# Fitting a minibinder to a blue-light sensor

How can a small protein cover bulky aromatic side chains while also accommodating nearby charges and backbone groups that need hydrogen bonds? This is the problem posed by a site on an FAD-dependent blue-light sensor from Sphingomonadales.

Target sequence: MRADSQEKRCLLKLVSLLYVSRSALLPEAAPEAVKAIVATSRGRNPDACLTGALLFTGEHFAQVLEGSPAAVDDLMARVAKDPRHTEIIIIARKWITVRRFGDWSMAYSGPSQFVSRHVTRLLEDPRSPGQGRSAKWLKDLLWEFAEGPGAT

Starting binder, 94 residues: QETMRFVLDGEPQAIFIYDPAALTLRVFNLRTGTWFTVRAQKISDGDDDDDDANYRYNVDVDESGLTPEQRRHLRRLIAEAIALLRFARRAAAQ

Modelled complex:
Amino acid sequence: MRADSQEKRCLLKLVSLLYVSRSALLPEAAPEAVKAIVATSRGRNPDACLTGALLFTGEHFAQVLEGSPAAVDDLMARVAKDPRHTEIIIIARKWITVRRFGDWSMAYSGPSQFVSRHVTRLLEDPRSPGQGRSAKWLKDLLWEFAEGPGAT
Amino acid sequence: QETMRFVLDGEPQAIFIYDPAALTLRVFNLRTGTWFTVRAQKISDGDDDDDDANYRYNVDVDESGLTPEQRRHLRRLIAEAIALLRFARRAAAQ
């Protein structure tokens, strides 16, 4: 029975959700907020079987989340109430059969804003023919920052 | 030219310096205190700038004197730098 329950959790269908949002953090508060986000996520995300990556660019957050529909939706409900950001836009939510991320990680780009300006341009034309490509490029960047192959 | 500090899970990794005119990313490796450079070079006359097949990425880096752990970290940082430069180039083409 206990093995069946754990196996059931591992065999559930998975979703991948990409969202972006506008940061409400003042620049001087960002380092401490990053530490707090990492500490909370490392305690919570493994227990919920959530994987993915969070990117903070000084002006925006972007996150990919992978997990069961219930786990992802529960986290998104908490994300929606988090006062550290506003204007949350779900870019994509789709079924997946295989996780891309092995764990959950957070990347922080610091006060340089050039990635944030590219995220802004992505969001300003949501119906562009290139929107699907832009979402893929952002996911690829998040994956490389969090999980990329690095050295061999 | 723009500067970015890269931190992963609270651990500082690098400082990136992006030059969009030169299509370069200069990288200061915070673990070793050394620099390297990644450059994107267009290698065909195609008009589709977001087609990555039209670009080659060159890395100017010195791997001598590194421990195995420092080499693994450097190789990861090189991959991340190439990915960031690719992203910035593609985004600018839109």
């Amino acid at each position: 029975m206990r093995a069946d329950s754990q196996e059931k959790r591992c065999l559930l269908k998975l979703v991948s959700l990409l969202y972006v949002s506008r940061s409400a953090l003042l620049p001087e508060a960002a380092p401490e907020a990053v530490k707090a986000i990492v500490a909370t996520s490392r305690g919570r995300n493994p227990d919920a079987c959530l994987t993915g990556a969070l990117l903070f660019t000084g002006e925006h957050f972007a996150q990919v989340l992978e997990g069961s529909p219930a786990a992802v939706d529960d986290l998104m409900a908490r994300v929606a109430k988090d006062p550290r950001h506003t204007e949350i836009i779900i870019i994509a939510r789709k079924w997946i059969t295989v996780r891309r991320f092995g764990d959950w990680s957070m990347a922080y780009s610091g006060p340089s804003q050039f990635v944030s300006r590219h995220v802004t341009r992505l969001l300003e034309d949501p119906r562009s023919p290139g929107q699907g490509r832009s979402a893929k490029w952002l996911k690829d960047l998040l994956w490389e920052f969090a999980e990329g192959p690095g050295a061999t | 030219q723009e500067t970015m500090r890269f931190v992963l899970d609270g651990e500082p990794q690098a400082i990136f310096i992006y030059d969009p005119a030169a299509l370069t990313l200069r990288v200061f490796n915070l673990r070793t205190g050394t620099w390297f450079t990644v450059r994107a070079q267009k290698i065909s006359d195609g008009d589709d700038d977001d087609d990555d097949a039209n670009y080659r990425y060159n890395v100017d880096v010195d791997e001598s004197g590194l421990t195995p752990e420092q080499r693994r970290h450097l190789r990861r940082l090189i991959a991340e730098a190439i990915a960031l430069l690719r992203f910035a180039r593609r985004a600018a083409a839109q």

All structures and binding outcomes described here are computed predictions, not measurements. The binder meets the site mainly through its first strand and its helix. Each candidate adds mutations to the best design so far and is compared with it.

## G10L + L84M + F87L

Binder Gly10 lies in a loop without a steady partner. On the helix, Leu84 touches target Phe114, Leu141 and Phe145, while Phe87 touches target His118, Trp137, Leu138 and Leu141. The candidate is predicted to greatly underperform the starting design, and no reliable complex emerges. Reshaping the hydrophobic face may spoil its fit, although no single mutation can be blamed.

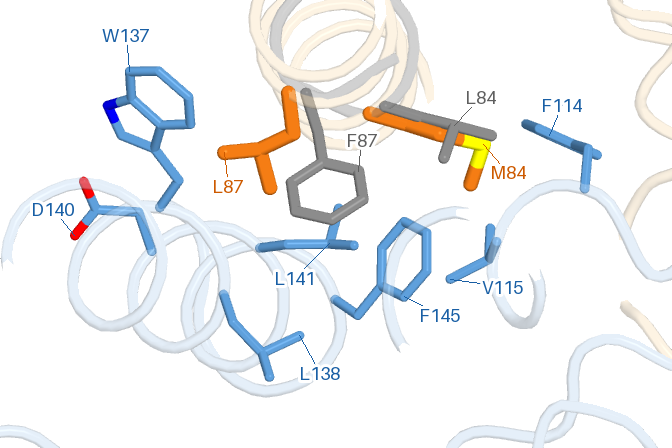
F87L and L84M overlaid on the earlier pose near target Phe114, Trp137 and Phe145, with old side chains gray, new ones orange and target residues blue. In every panel, a dashed line is a polar contact in that particular model; the text goes by what most predictions agree on, which may be fewer bonds.

## L8I + Y18E + R76K

Binder strand residues Leu8 and Tyr18 respectively graze target Met106 and rest against target Phe114. Helical Arg76 hydrogen-bonds to the backbone of target Phe145 and touches Gly150. These mutations are predicted to leave a much poorer binder, with no settled orientation. Placing a carboxylate beside an aromatic ring is one possible cost, and shortening a hydrogen-bond donor is another.

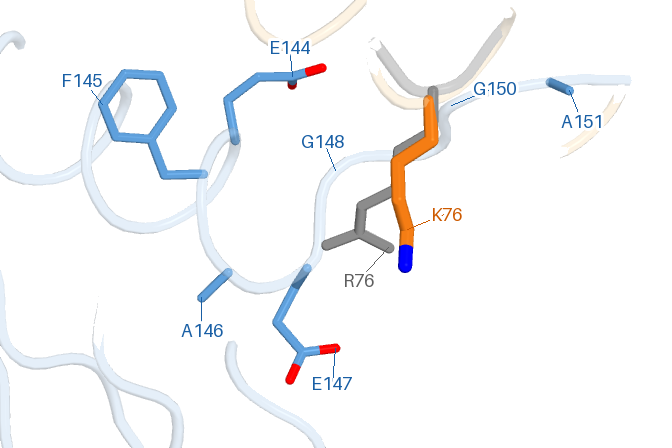
R76K overlaid on the earlier pose near target Phe145 and Gly150.

## D9N

Binder Asp9, in a loop, has no lasting target contact. Where D9N is made, modelled affinity climbs. Asn9 touches target Ser105 and hydrogen-bonds with the backbone of Met106, including through its own backbone. A neutral amide can donate as well as accept hydrogen bonds, which probably suits this target strand better than a carboxylate. Elsewhere, binder Glu2 trades its salt bridge with target Arg117 for contact with Gln113. D9N is carried forward.

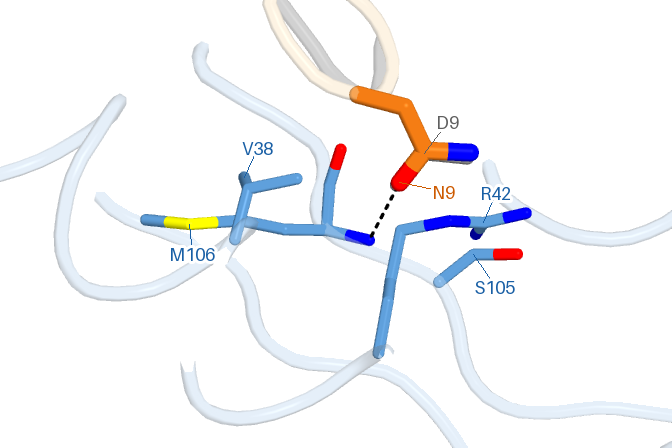
D9N beside target Val38, Arg42, Ser105 and Met106.

## A79R + A88R + A91V

Along the binder helix, Ala79 brushes target Glu144, Ala88 rests on target Phe114, and Ala91 skims target His118, Arg121 and Trp137. After these mutations, predicted affinity is far lower and the binder's placement is uncertain. Enlarging three small residues together may crowd the interface.

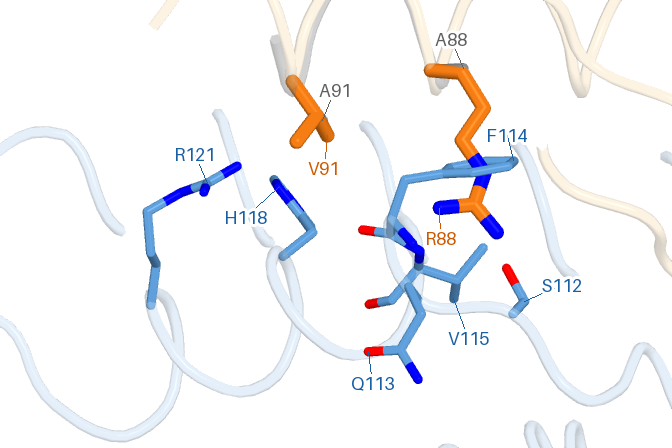
A91V and A88R overlaid on the earlier pose near target Phe114, His118 and Arg121.

## A88R

Here only binder Ala88, against target Phe114, changes. Incorporating A88R is expected to reduce affinity sharply, and no dependable bound arrangement appears. In this background, a long charged side chain seems hard to accommodate in place of a methyl group.

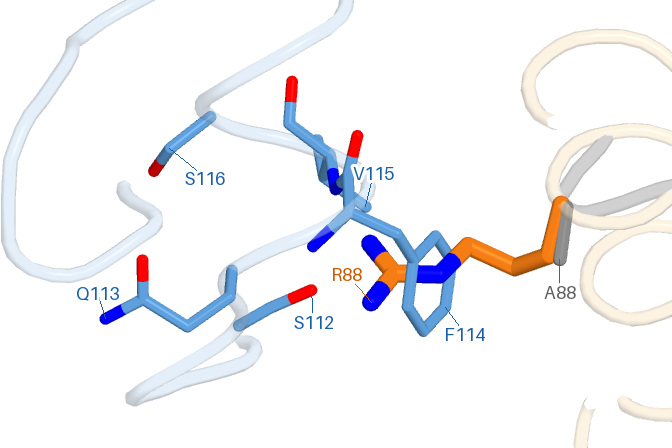
A88R overlaid on the earlier pose near target Gln113 and Phe114.

## R90L

Binder Arg90, late in the helix, lies against target Trp137. With R90L, affinity is predicted to decrease steeply, leaving the complex poorly defined. Arginine can lay both its aliphatic stem and its flat cationic tip against an indole ring, an arrangement that leucine probably cannot reproduce.

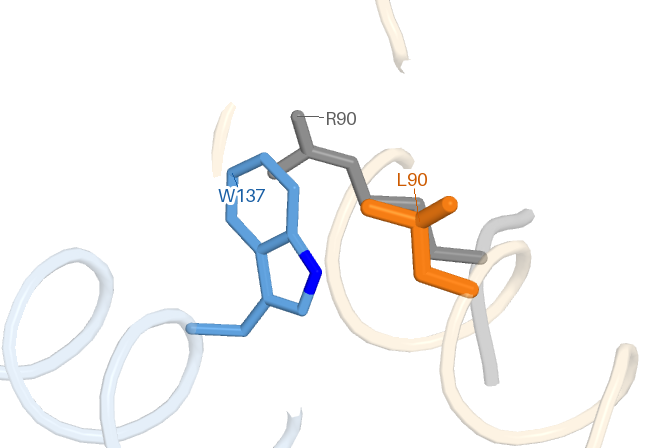
R90L beside target Trp137.

## A88V + R90I + A91K

Binder Ala88 and Arg90 contact target Phe114 and Trp137, respectively, while Ala91 lightly meets target His118, Arg121 and Trp137. The candidate is predicted to fall far short of the best design so far and has no clear docking position. Losing Arg90 may contribute, as may the low helix propensity of β-branched valine and isoleucine.

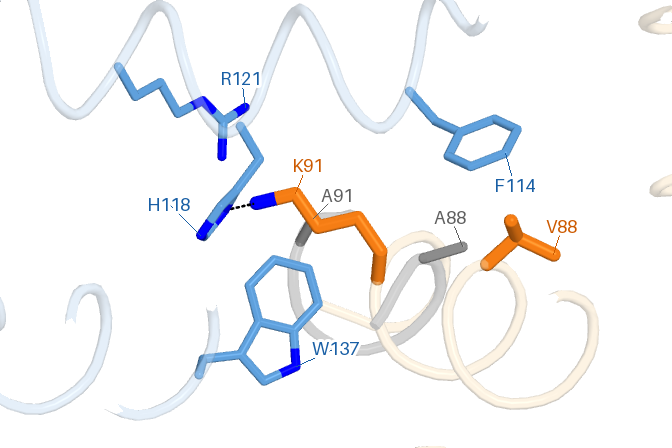
A91K and A88V near target Phe114, His118, Arg121 and Trp137.

## R5G

On the first strand, binder Arg5 shares a backbone hydrogen bond with target Gly110. R5G is predicted to make a far weaker binder that cannot be placed reliably. Glycine retains the backbone groups, so the likely cost is added flexibility in the strand.

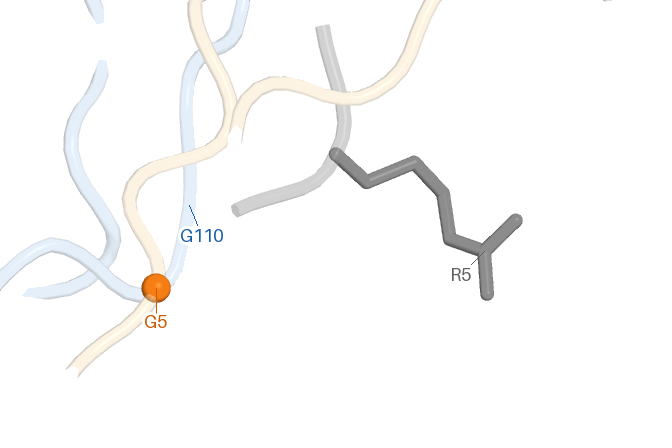
R5G overlaid on the earlier pose beside target Gly110.

## F6V

Binder Phe6 reaches from the same strand to target Phe145. Where F6V is made, computed affinity drops sharply and no convincing complex forms. Valine suits strands, but is probably too short to replace this contact between aromatic rings.

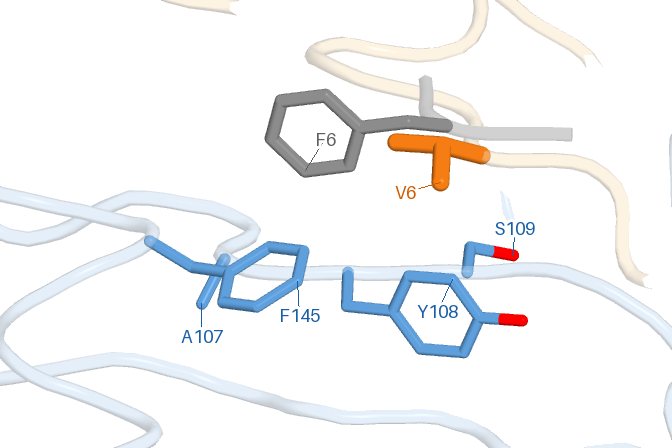
F6V near target Ala107, Tyr108, Ser109 and Phe145.

## A88L

This mutation replaces binder Ala88, beside target Phe114, with a larger nonpolar residue. After A88L, predicted affinity is much lower, and the binding geometry is unresolved. Extra hydrophobic surface is apparently not enough, perhaps because branched leucine fits poorly against the ring.

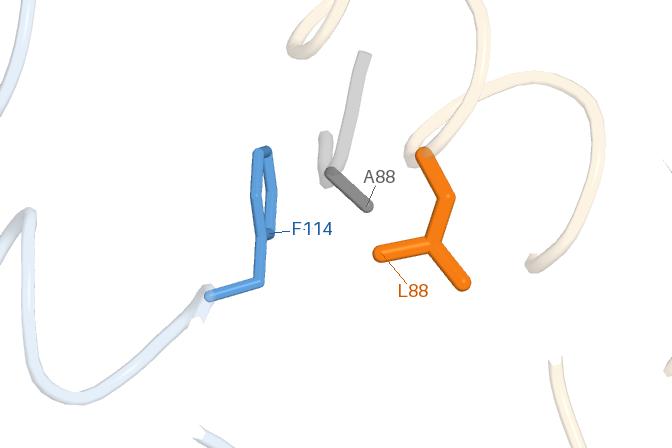
A88L beside target Phe114.

## R76M + A79R + R90I

Binder Arg76 now only grazes target Phe145 and Ala146. Ala79 brushes target Glu144, and Arg90 lies on target Trp137. Incorporating these mutations is expected to reduce affinity greatly, with no trustworthy placement. The loss of Arg90 is again a plausible cause, though it is not isolated here.

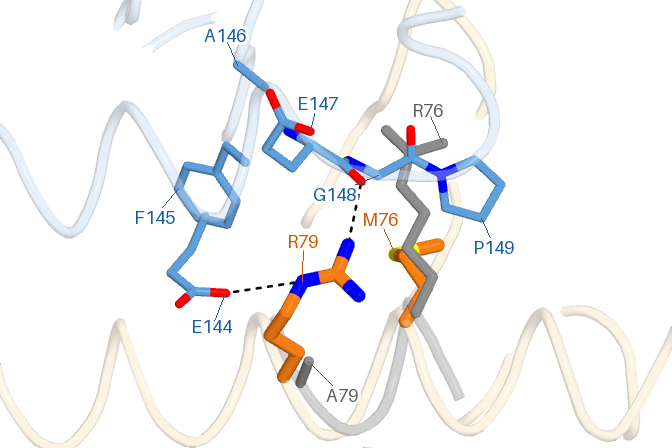
A79R and R76M near target Glu144, Phe145 and Glu147.

## A79R + E80R + A88R

The best design so far still carries only D9N. Its Ala79 skims target Glu144, while Glu80 and Ala88 touch target Phe145 and Phe114, respectively. With all three changed to arginine, affinity is predicted to increase, and the set is kept.

Arg80 retains contact with target Phe145 and hydrogen-bonds to the backbones of Glu144 and Ala146. Arg79 makes only glancing contacts, and Arg88 lies on target Phe114. Binder Leu8 and Asn9 also gain contact with target Glu147, and binder Phe16 with target Phe145. A cation at position 80 plausibly suits the carbonyls and acidic residues at the end of this target helix. That might offset A88R, which is unfavorable alone, but the credit belongs to the combination.

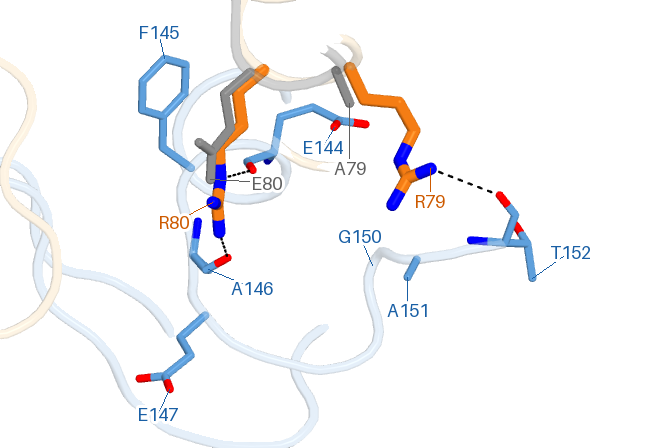
E80R and A79R near target Glu144, Phe145, Ala146 and Glu147.

## L8Y

Binder Leu8 now rests against target Glu147. The L8Y candidate is predicted to underperform the best design so far. Tyr8 meets target Ser105 instead, and target Glu147 loses its hydrogen bond with binder Asn9 while gaining a salt bridge with binder Arg76. Binder Glu2 also loses contact with target Ser112. These mixed changes do not clearly explain the decline.

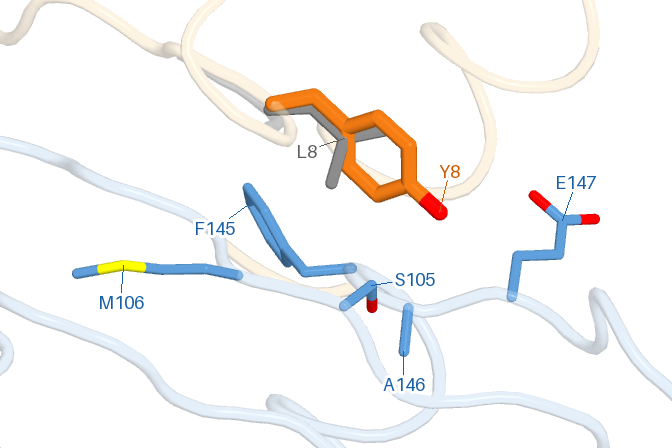
L8Y near target Ser105, Met106 and Glu147.

## R79W

Binder Arg79 lightly touches target Glu144 and the tail from Gly150 to Thr152. R79W is predicted to leave a much poorer binder. Trp79 merely grazes target Glu144, which loses its salt bridge with binder Arg76, and binder Arg88 approaches the like charge of target Arg117. The bulky ring seems to gain little packing while removing a cation from an acidic neighborhood.

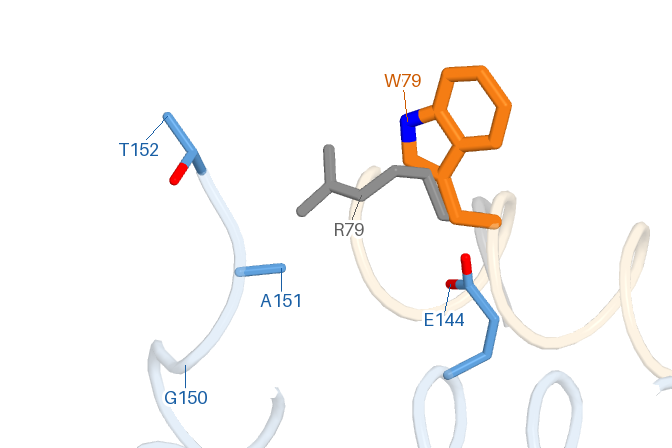
R79W near target Glu144, Gly150, Ala151 and Thr152.

## V7S

Binder Val7, on the first strand, touches target Tyr108 and shares a backbone hydrogen bond with it. Where V7S is made, modelled affinity rises. Ser7 pairs its backbone with target Ser109 instead, and binder Leu8 gains contact with target Ala107. The smaller side chain may let the strand settle along the target loop, outweighing the bonds that binder Arg76 loses with target Glu144. V7S is retained.

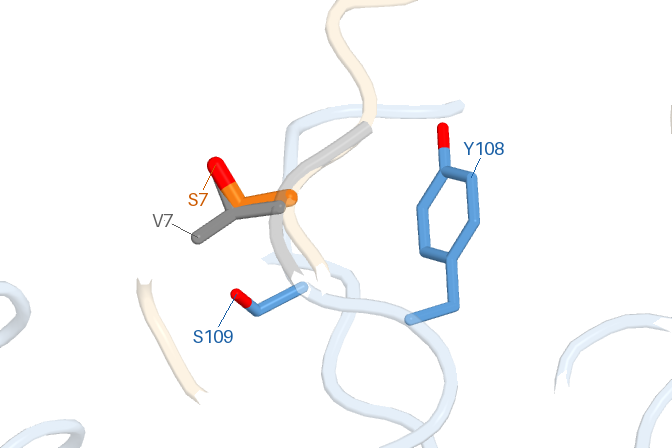
V7S beside target Tyr108 and Ser109.

## R5P + L8Y + R72A

Binder Arg5 now only skims the target loop from Tyr108 to Pro111. Leu8 touches target Ala107 and Glu147, and helical Arg72 has no steady partner. After these mutations, predicted affinity is higher, and all three are kept.

Pro5 rests on target Pro111, Tyr8 spreads across target Ser105, Ala107, Ala146 and Glu147, and Ala72 still has no steady contact. Proline may restrain a backbone that glycine would loosen. Tyrosine's value apparently depends on its neighbors, since L8Y alone is unfavorable in the earlier background, but the individual contributions cannot be separated.

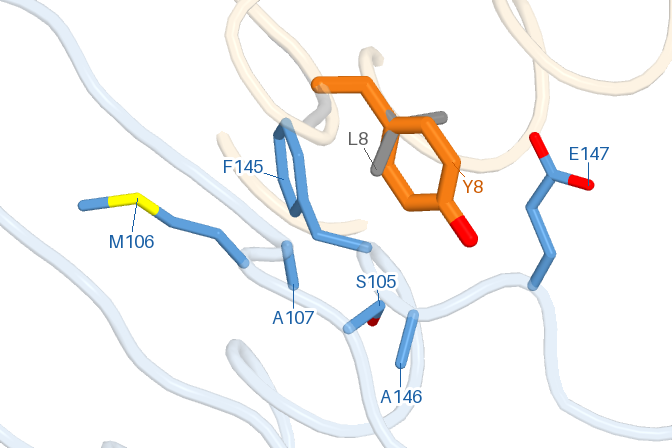
L8Y near target Ser105, Ala107, Ala146 and Glu147.

## What this target asks of a binder

The best design overall carries R5P + V7S + L8Y + D9N + R72A + A79R + E80R + A88R. It is predicted to bind far better than the start, with a confidently modelled interface.

Final sequence: QETMPFSYNGEPQAIFIYDPAALTLRVFNLRTGTWFTVRAQKISDGDDDDDDANYRYNVDVDESGLTPEQRAHLRRLIRRAIALLRFRRRAAAQ

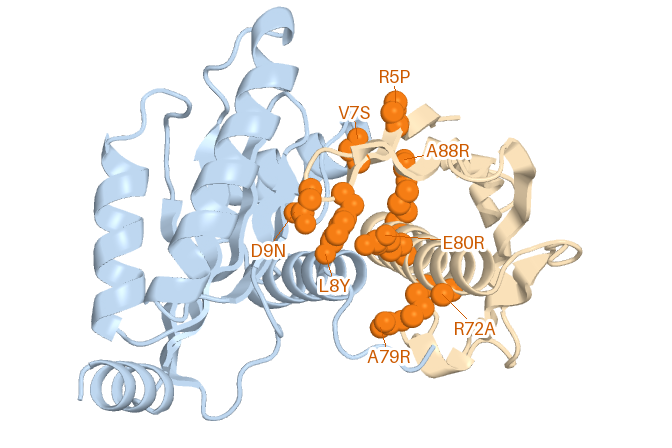
The final complex, with the target pale blue, the binder pale orange and side chains that differ from the start as orange spheres.

The predictions favor a hydrophobic center. Binder Phe6, Phe16 and Leu84 gather around target Phe145, while binder Phe87 meets target Phe114, His118, Trp137 and Leu141. Single mutations support keeping the aromatic ring at binder position 6 and keeping Arg90 against target Trp137.

Along the target segment from Ser105 to Pro111, they favor backbone pairing, with a small serine at binder position 7 and a neutral amide at 9. Pro5 and Tyr8 are supported only in combination. Near target Glu144 to Glu147, they favor cationic hydrogen-bond donors: binder Arg76 and Arg79 form salt bridges, and Arg80 bonds to the target backbone.

They disfavor glycine at binder position 5, valine at 6, tryptophan at 79 and leucine at 90. Enlarging position 88 on its own is also disfavored: arginine enters there successfully only alongside Arg79 and Arg80, and it remains close to the like charge of target Arg117.